# Notebook: reshaping a three-sided grip around a tryptophan

A tryptophan stands out in the target site, with a greasy helix face on one side of the site and charged and amide side chains on the other. The target is an Invasion family protein from Plesiomonas shigelloides, and the binder is a 71-residue minibinder. Every structure and every binding outcome here was computed; none was measured at the bench.

Target sequence: MFDAGYTEQAVPAAEMQYCISMASRLYNVPGILLKAISQVEGGKKGTISKNSNGSYDLGPMQINTIHLPRLEAQFPGLTWKALASNTCLNVAVAGALLREHLTQCQEDVWCAVGNYHSKTPKYHITYRTKVVNAYLSLLIAKQNKNTAKKARPRPDTQS

Starting binder: MEEFSVEKYVSVLEEMFKKQGLDEKTLERFKKNLRVVFRDKDVDFPEFFFELMKDLFGLSEEEVLELLREQ

Folding the sequences together gives this model.
């Protein structure tokens, strides 16, 4: 019986934001899209989710183990345990995969986001719709936060 | 910088959503929120819109300006 040995842990928001910023810079992908993907995936540090085809989805970004042979070539020393439990490694791999899809899609963002999940039209369209909705929620939250800051009188603009 | 009406910004957003096959319910949420942001005098709306188009559709500022001029 395979015991992962890890307890799932929520990723602290500051840690997640830091890891997203790093991946965004490394792979030239919008950080807010990585954040939206993370919300759609819903994974935690240490999450190991078994799929019906015998593969696993690992960690905060739910990286599929089908990618491991290629990822091991790209990230020397990478192990599935590190991928599941190391937040910044997990997010960096998601950024790398998204960048590969962006290149394959000739920089068409929604082709890349849908293909990140599946090239099957039904699953591709469903996934990218979820990511767009998560992006909008993040944008609304950011805008509400900015509005709340400006609702109080500014020291030199209340004439 | 050219000033564009909110209708031109909304039309560009709608064109790009439909081109990408994104659902109409989500489009209507974005259109509603775009109009709210446009009325917020403390927001640099062109800069906000350029960032939105880059994030959602990968468009450069020049590409967005061209689309706005075509509306």
């Amino acid at each position: 019986m395979f015991d992962a040995g890890y307890t799932e842990q929520a990723v602290p928001a500051a840690e997640m934001q830091y890891c997203i910023s790093m991946a965004s810079r490394l792979y030239n992908v919008p950080g807010i899209l990585l954040k939206a993907i993370s919300q759609v995936e819903g994974g935690k540090k240490g999450t190991i989710s078994k799929n019906s085809n015998g593969s696993y989805d690992l960690g905060p970004m739910q990286i599929n183990t089908i990618h491991l042979p290629r990822l091991e070539a790209q990230f020397p020393g990478l192990t599935w345990k590190a991928l599941a439990s190391n937040t910044c490694l997990n997010v960096a791999v998601a950024g790398a995969l998204l960048r590969e899809h962006l290149t394959q899609c000739q920089e068409d963002v929604w082709c890349a986001v849908g293909n990140y999940h599946s090239k099957t039209p039904k699953y591709h369209i469903t996934y990218r719709t979820k990511v767009v909705n998560a992006y909008l929620s993040l944008l609304i939250a950011k805008q509400n936060k900015n509005t709340a800051k400006k609702a109080r009188p500014r020291p030199d603009t209340q004439s | 910088m050219e000033e564009f009406s909110v209708e031109k910004y909304v039309s560009v957003l709608e064109e790009m959503f439909k081109k990408q096959g994104l659902d109409e319910k989500t489009l209507e949420r974005f259109k509603k929120n775009l109009r709210v942001v446009f009325r917020d005098k403390d927001v640099d709306f062109p800069e906000f819109f350029f960032e939105l188009m880059k994030d959602l559709f990968g468009l450069s500022e020049e590409e967005v300006l061209e689309l706005l001029r075509e509306q």

The tryptophan is the target's W110. In the starting model, the binder's Q20, L56 and F57 lay against it. The binder's F17, L22, T26 and F30 met the target's V132, while F48 touched L139 and D55 hydrogen-bonded to Y135. Each mutant below was compared with the parent sequence, meaning the best design up to that point.

## 1. F38Y/E70S

The first mutant changed F38, in the binder's helix 2, to tyrosine, and E70, in helix 4, to serine. Neither old residue had a lasting contact with the target.

If F38Y/E70S is introduced into the binder, binding to the target was predicted to improve by a large margin. The mutant became the parent sequence.

Y38 and S70 did not touch the target either. The one new contact was a hydrogen bond from the backbone of the binder's G21 to the target's R128. The contacts do not explain so large a gain, and the two substitutions were not separated.

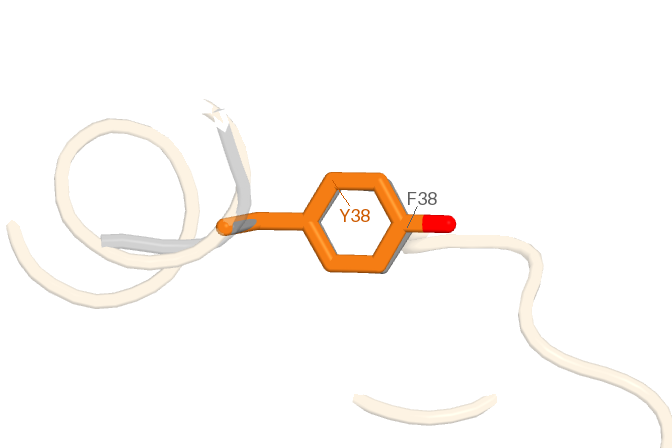
Close-up of F38Y, with the old side chain gray and the new one orange; the target would be blue, but none of its residues is close enough to be drawn. Only one of the repeated predictions is pictured each time, with dashes for its possible hydrogen bonds; the description keeps to bonds found in a majority of the models.

## 2. T26I/R29K

Both substitutions fell in the binder's helix 2. T26 touched the target's V132 and N133 and hydrogen-bonded to N133. R29 also hydrogen-bonded to N133 and lay against L136.

From what the model says, T26I/R29K likely enhances binding, and the mutant was carried forward.

The binder shifted on the target. I26 now met W110, R128 and V132, while K29 kept the bond to N133 and touched V132 and L136. Elsewhere, F17 and F30 reached W110, and D23 formed a salt bridge with R128. G21 lost its bond to R128, and L22 and L56 lost contacts with W110. A likely reason is that greasy isoleucine suited W110 and V132 better than the more polar threonine, though R29K came with it.

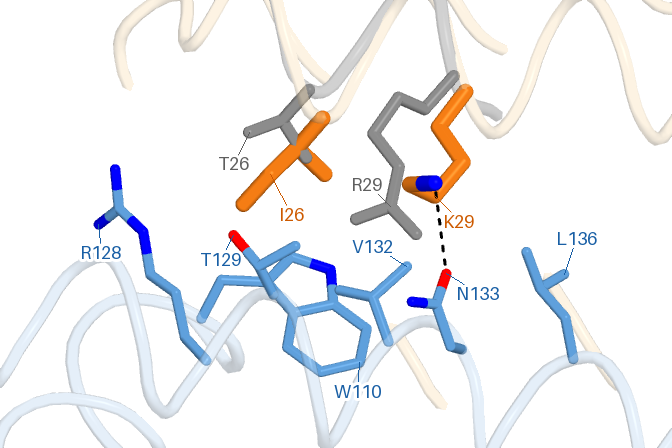
Close-up of T26I and R29K, with the old binder laid onto the new pose and the target's W110, R128, T129, V132, N133 and L136 drawn.

## 3. N33F/E47T

N33, in the binder's helix 2, lay against the target's L136. E47, in helix 3, only grazed Q143. They became phenylalanine and threonine.

N33F/E47T is likely a setback by the model's ranking, so the parent sequence stayed as it was.

F33 gathered more contacts than N33 had, reaching L136, L139, I140 and Q143, while T47 reached nothing. But the binder shifted again. Q20 gained a backbone hydrogen bond to R128, L22 met W110 and D23 touched T129, whereas F17 and I26 came away from W110 and D23 lost its salt bridge with R128. The bulkier ring may have bought local contact at the expense of that charge pair and the grip on the tryptophan.

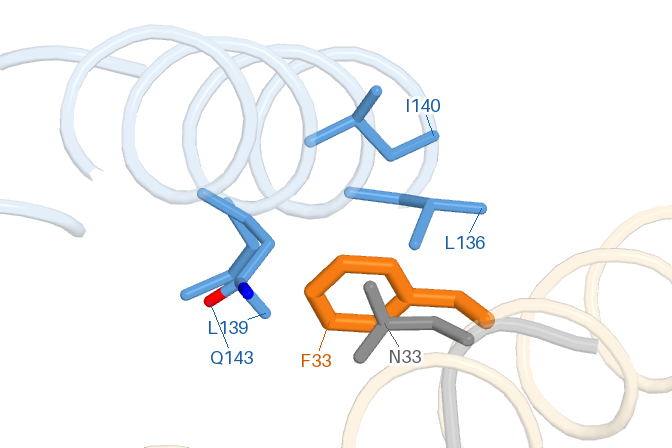
Close-up of N33F, with the old binder laid onto the new pose and the target's L136, L139, I140 and Q143 drawn.

## 4. F17Y/I26F

This mutant altered two binder residues that met W110. F17, in helix 1, touched only that residue, while I26, in helix 2, also touched R128 and V132.

If F17Y/I26F is introduced into the binder, binding to the target was predicted to weaken severely. The parent sequence was kept.

The model could not place the mutant reliably, so its contacts cannot be read. Phenylalanine is larger than isoleucine and may have crowded the space beside W110, but F17Y could equally be to blame.

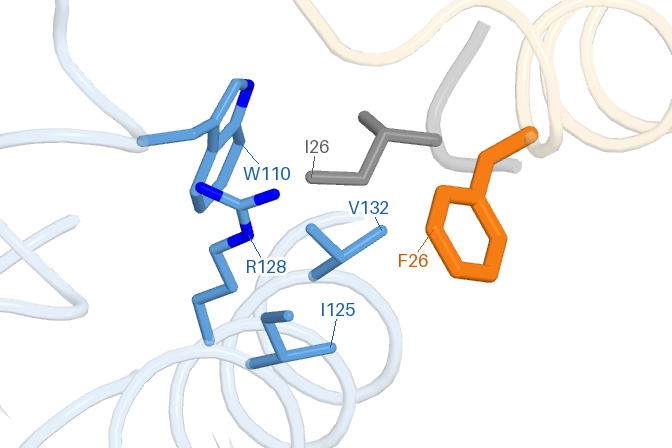
Close-up of I26F, with the mutant laid onto the parent's pose and the target's W110, I125, R128 and V132 drawn.

## 5. E47P/L56I

Both sites were in the binder's helix 3. E47 grazed the target's Q143, and L56 lay against V109 and W110.

From what the model says, E47P/L56I likely diminishes binding, and by a wide margin. It was not carried forward.

No trustworthy placement came out, so there were no new contacts to compare. Proline fits poorly inside a helix, which makes E47P a reasonable suspect, but L56I was never tested alone.

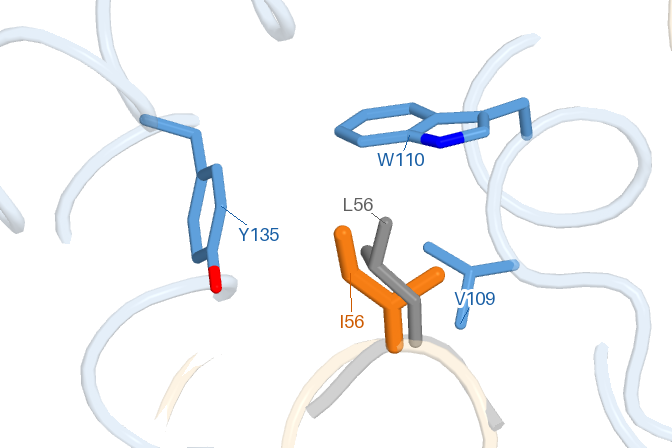
Close-up of L56I, with the mutant laid onto the parent's pose and the target's V109, W110 and Y135 drawn.

## 6. L22Q/K29A

L22, in the loop between the binder's first two helices, had no lasting contact in the current parent. K29, in helix 2, touched the target's V132 and L136 and hydrogen-bonded to N133.

L22Q/K29A is likely an improvement, according to the model, and it became the parent sequence.

Q22 hydrogen-bonded to the target's D108 and lay against W110. A29 touched nothing, and I26 lost V132. The likely gain was at position 22, where an amide can hydrogen-bond to an acidic neighbor and leucine cannot. The bond lost at position 29 was evidently affordable in this pairing.

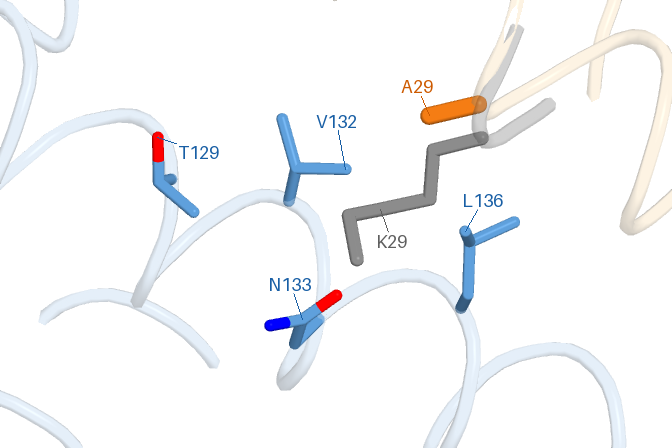
Close-up of K29A, with the target's T129, V132, N133 and L136 drawn.

## 7. Q20E/F30A

Q20, in the binder's helix 1, lay against the target's D108. F30, in helix 2, touched W110, V132, Y135 and L136.

If Q20E/F30A is introduced into the binder, binding to the target was predicted to weaken greatly, and the parent sequence stood.

The mutant had no dependable pose. Alanine is far too small to replace a ring that met four target residues, which may explain much of the loss, although Q20E was not tested separately.

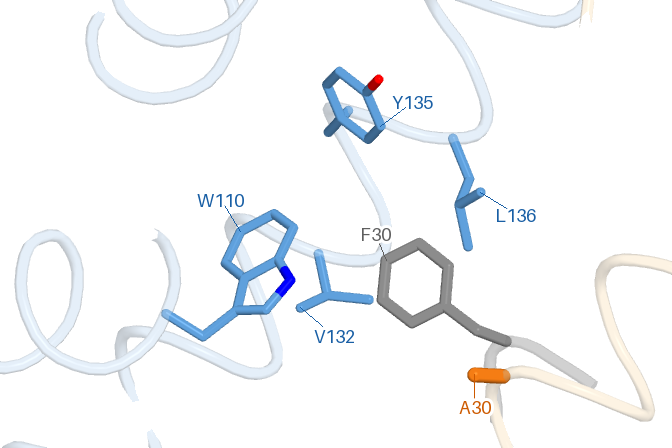
Close-up of F30A, with the mutant laid onto the parent's pose and the target's W110, V132, Y135 and L136 drawn.

## 8. I26V/D42E

I26 lay against the target's W110 and R128. D42, in the loop after the binder's helix 2, paired backbone to backbone with K145 and hydrogen-bonded to N146.

From what the model says, I26V/D42E likely has little or no effect on binding. The parent sequence was retained.

V26 and E42 kept all of those contacts. Each substitution preserved the character of the side chain, greasy at 26 and acidic at 42, which probably accounts for the result.

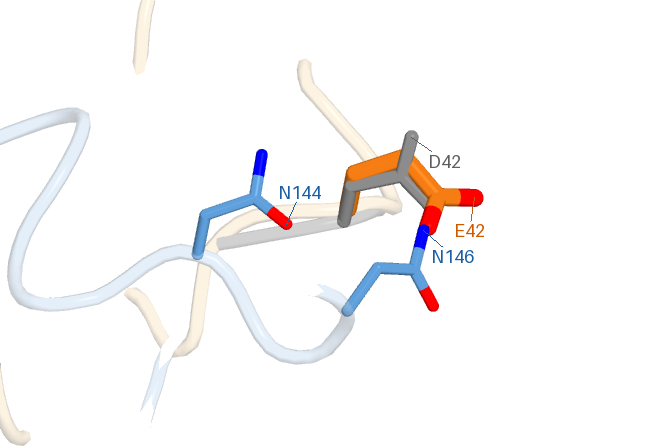
Close-up of D42E, with the target's N144 and N146 drawn.

## 9. Q22P/D42I

Q22 held the target's D108 by a hydrogen bond and lay against W110. D42 had its backbone pairing with K145 and its bond to N146.

Q22P/D42I is likely a setback, and a large one in the model's ranking. The parent sequence did not change.

P22 touched nothing lasting, and I42 kept only a backbone hydrogen bond, now to T147. D23 lay against R128, but D44 lost its backbone pairing with Q143 and L56 lost V109. Neither new side chain can hydrogen-bond, so the polar links to D108 and N146 probably had no replacement.

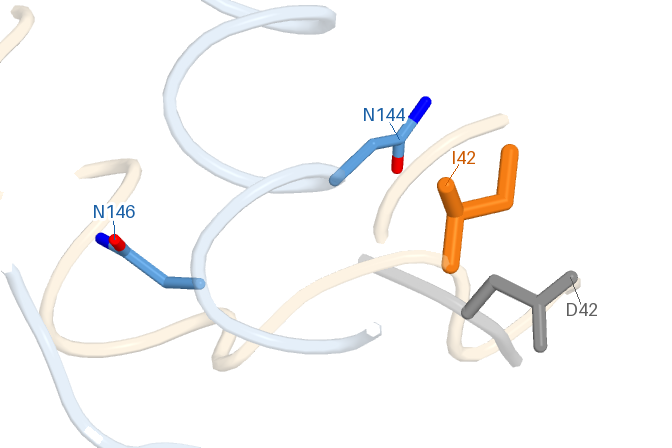
Close-up of D42I, with the target's N144 and N146 drawn.

## 10. Q22R/D42L

The same two binder positions were changed again, from the same starting contacts: Q22 with the target's D108 and W110, D42 with K145 and N146.

If Q22R/D42L is introduced into the binder, binding to the target was predicted to weaken badly, so the mutant was set aside.

Its pose was too uncertain to read. Leucine, like isoleucine, cannot renew the side-chain link to N146, a plausible part of the loss. The effect of arginine at 22 remains unresolved.

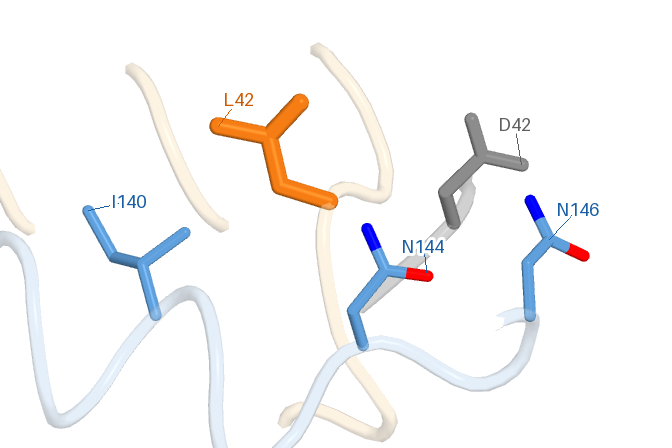
Close-up of D42L, with the mutant laid onto the parent's pose and the target's I140, N144 and N146 drawn.

## 11. Q22L/K41N

Q22 again carried the contacts with the target's D108 and W110. K41, in the loop after the binder's helix 2, brushed K145.

From what the model says, Q22L/K41N likely diminishes binding, and strongly. The parent sequence remained in place.

The mutant could not be positioned with confidence. Leucine would forfeit the hydrogen bond to D108, but earlier parents had carried L22 and still been placed well, so that loss alone may not explain the size of the drop.

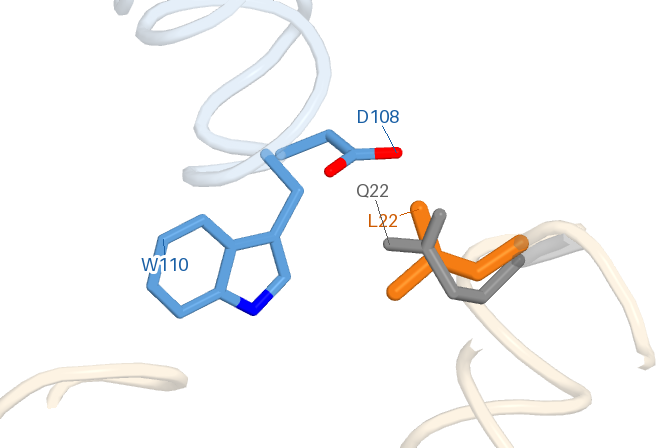
Close-up of Q22L, with the mutant laid onto the parent's pose and the target's D108 and W110 drawn.

## 12. Q22I/V43N

Q22, bonded to the target's D108 and resting on W110, became isoleucine. V43, a binder loop residue lying against Q143, became asparagine.

Q22I/V43N is likely a serious setback by the model's estimate, and it was not adopted.

Once more there was no reliable placement. Isoleucine cannot hydrogen-bond to D108, which may have contributed, but V43N came with it and the two cannot be told apart.

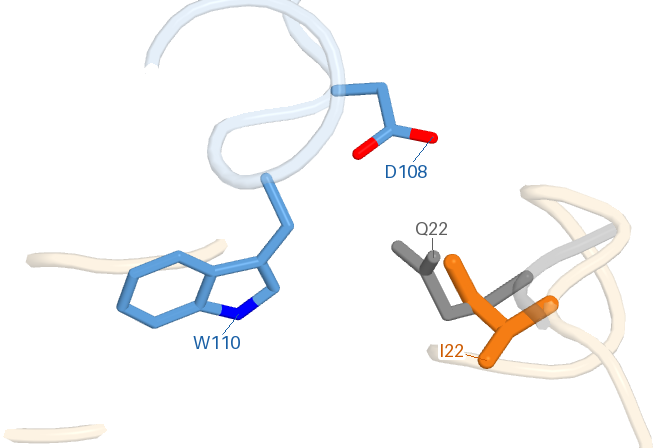
Close-up of Q22I, with the mutant laid onto the parent's pose and the target's D108 and W110 drawn.

## 13. V43T/E47S

V43 lay against the target's Q143, and E47 grazed the same residue from the binder's helix 3.

If V43T/E47S is introduced into the binder, binding to the target was predicted to stay about the same. The parent sequence was kept.

T43 still lay against Q143, and S47 still grazed it. Threonine is close to valine in size, which probably let it fill the same place.

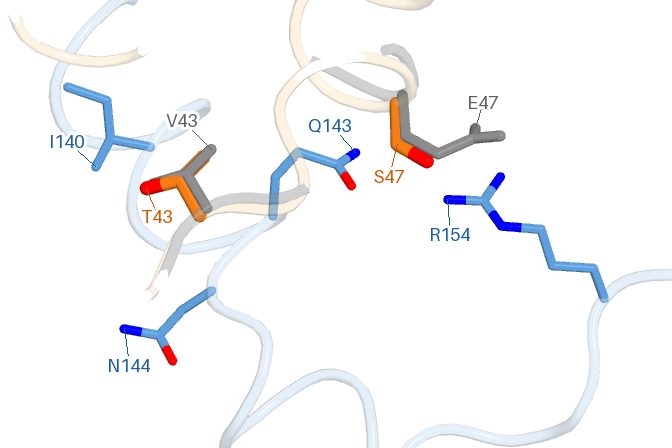
Close-up of V43T and E47S, with the target's I140, Q143, N144 and R154 drawn.

## 14. N33H/D55I

N33 touched the target's L136. D55, in the binder's helix 3, lay against P30 and Y135 and hydrogen-bonded to Y135.

From what the model says, N33H/D55I likely diminishes binding by a large margin, and the parent sequence held.

No firm pose emerged. Isoleucine cannot hydrogen-bond to Y135, a likely cost, though histidine at 33 may have added to it.

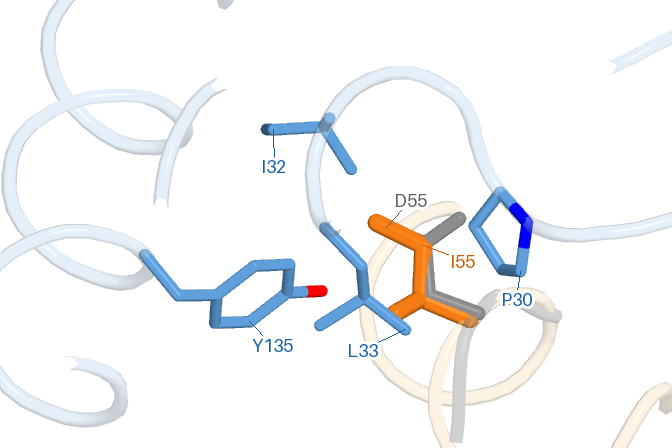
Close-up of D55I, with the mutant laid onto the parent's pose and the target's P30, I32, L33 and Y135 drawn.

## 15. D44L/L52P

D44, in the loop before the binder's helix 3, paired backbone to backbone with the target's Q143 and lay against K145. L52, within helix 3, touched Y135 and L139.

D44L/L52P is likely a setback, again a large one in the predictions. It was not carried forward.

P52 kept both contacts, but L44 had none that lasted. The binder shifted: I26 gained V132 and N33 gained I140, while F30 lost V132, V37 lost I140 and D42 lost its backbone pairing with K145. Replacing an acid beside K145 with a neutral leucine may have hurt, but the proline's share is unknown.

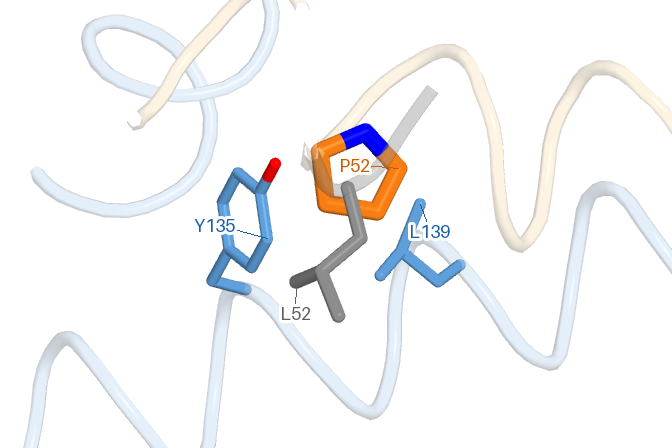
Close-up of L52P, with the target's Y135 and L139 drawn.

## 16. D23E/E51F

D23, in the binder's first loop, formed a salt bridge with the target's R128. E51, in helix 3, formed another with K142, hydrogen-bonded to Q143 and lay against L139.

If D23E/E51F is introduced into the binder, binding to the target was predicted to weaken drastically. The parent sequence was left unchanged.

The mutant's pose was not dependable. Phenylalanine has no charge to offer K142, a probable loss, whereas glutamate at 23 kept the acid but altered its length.

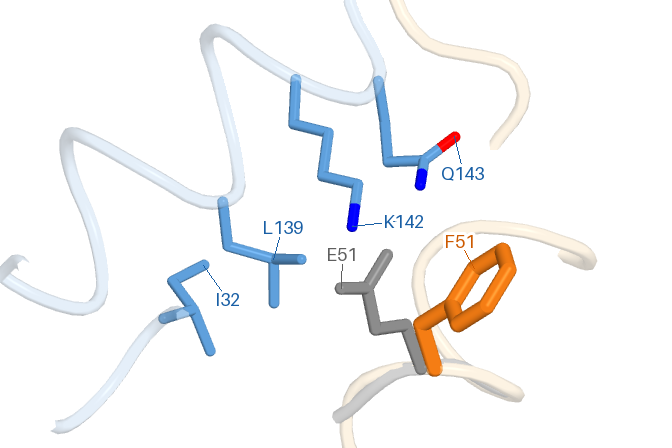
Close-up of E51F, with the mutant laid onto the parent's pose and the target's I32, L139, K142 and Q143 drawn.

## The best design

The overall best was the L22Q/K29A mutant from entry 6. Relative to the starting binder it carries L22Q, T26I, R29A, F38Y and E70S, and it was predicted to bind far better.

Final binder: MEEFSVEKYVSVLEEMFKKQGQDEKILEAFKKNLRVVYRDKDVDFPEFFFELMKDLFGLSEEEVLELLRSQ

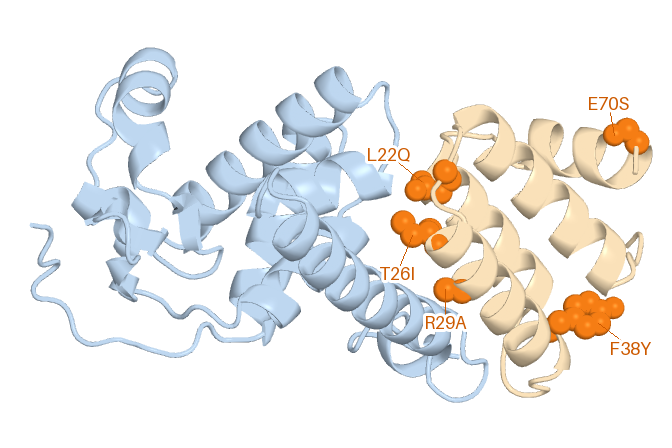
The whole final complex, with the target pale blue, the binder pale orange and the side chains that differ from the start shown as orange spheres.

## What this target wants from a binder

The predictions favor a greasy center with polar anchors around it. In the binder, F30 meets W110, V132, Y135 and L136, and a large ring appears valuable there; alanine failed, though alongside Q20E. Position 26 favors a medium-sized greasy side chain against W110: isoleucine and valine ranked alike, while phenylalanine fell in a pair. L52, L56 and F48 supply further greasy contact from helix 3.

Among the anchors, glutamine at 22 is favored for reaching both D108 and W110. Proline, arginine, leucine and isoleucine all ranked far worse there, but always with a second substitution. An acid is favored at 42, where glutamate matched aspartate and two greasy replacements fell in pairs. The predictions also favor keeping D23 opposite R128, E51 opposite K142, D55 bonded to Y135, and D44 near K145, although each was tested only in company.

Some positions look more forgiving. Threonine at 43 and serine at 47 were tolerated together, and alanine at 29 was acceptable alongside L22Q. At 33, both phenylalanine and histidine belonged to losing pairs, so the small asparagine is the safer choice. Proline within helix 3 is best avoided, since both mutants carrying it fell far behind. Finally, F38Y/E70S is a reminder that substitutions away from the interface can matter in the predictions for reasons the contacts do not show.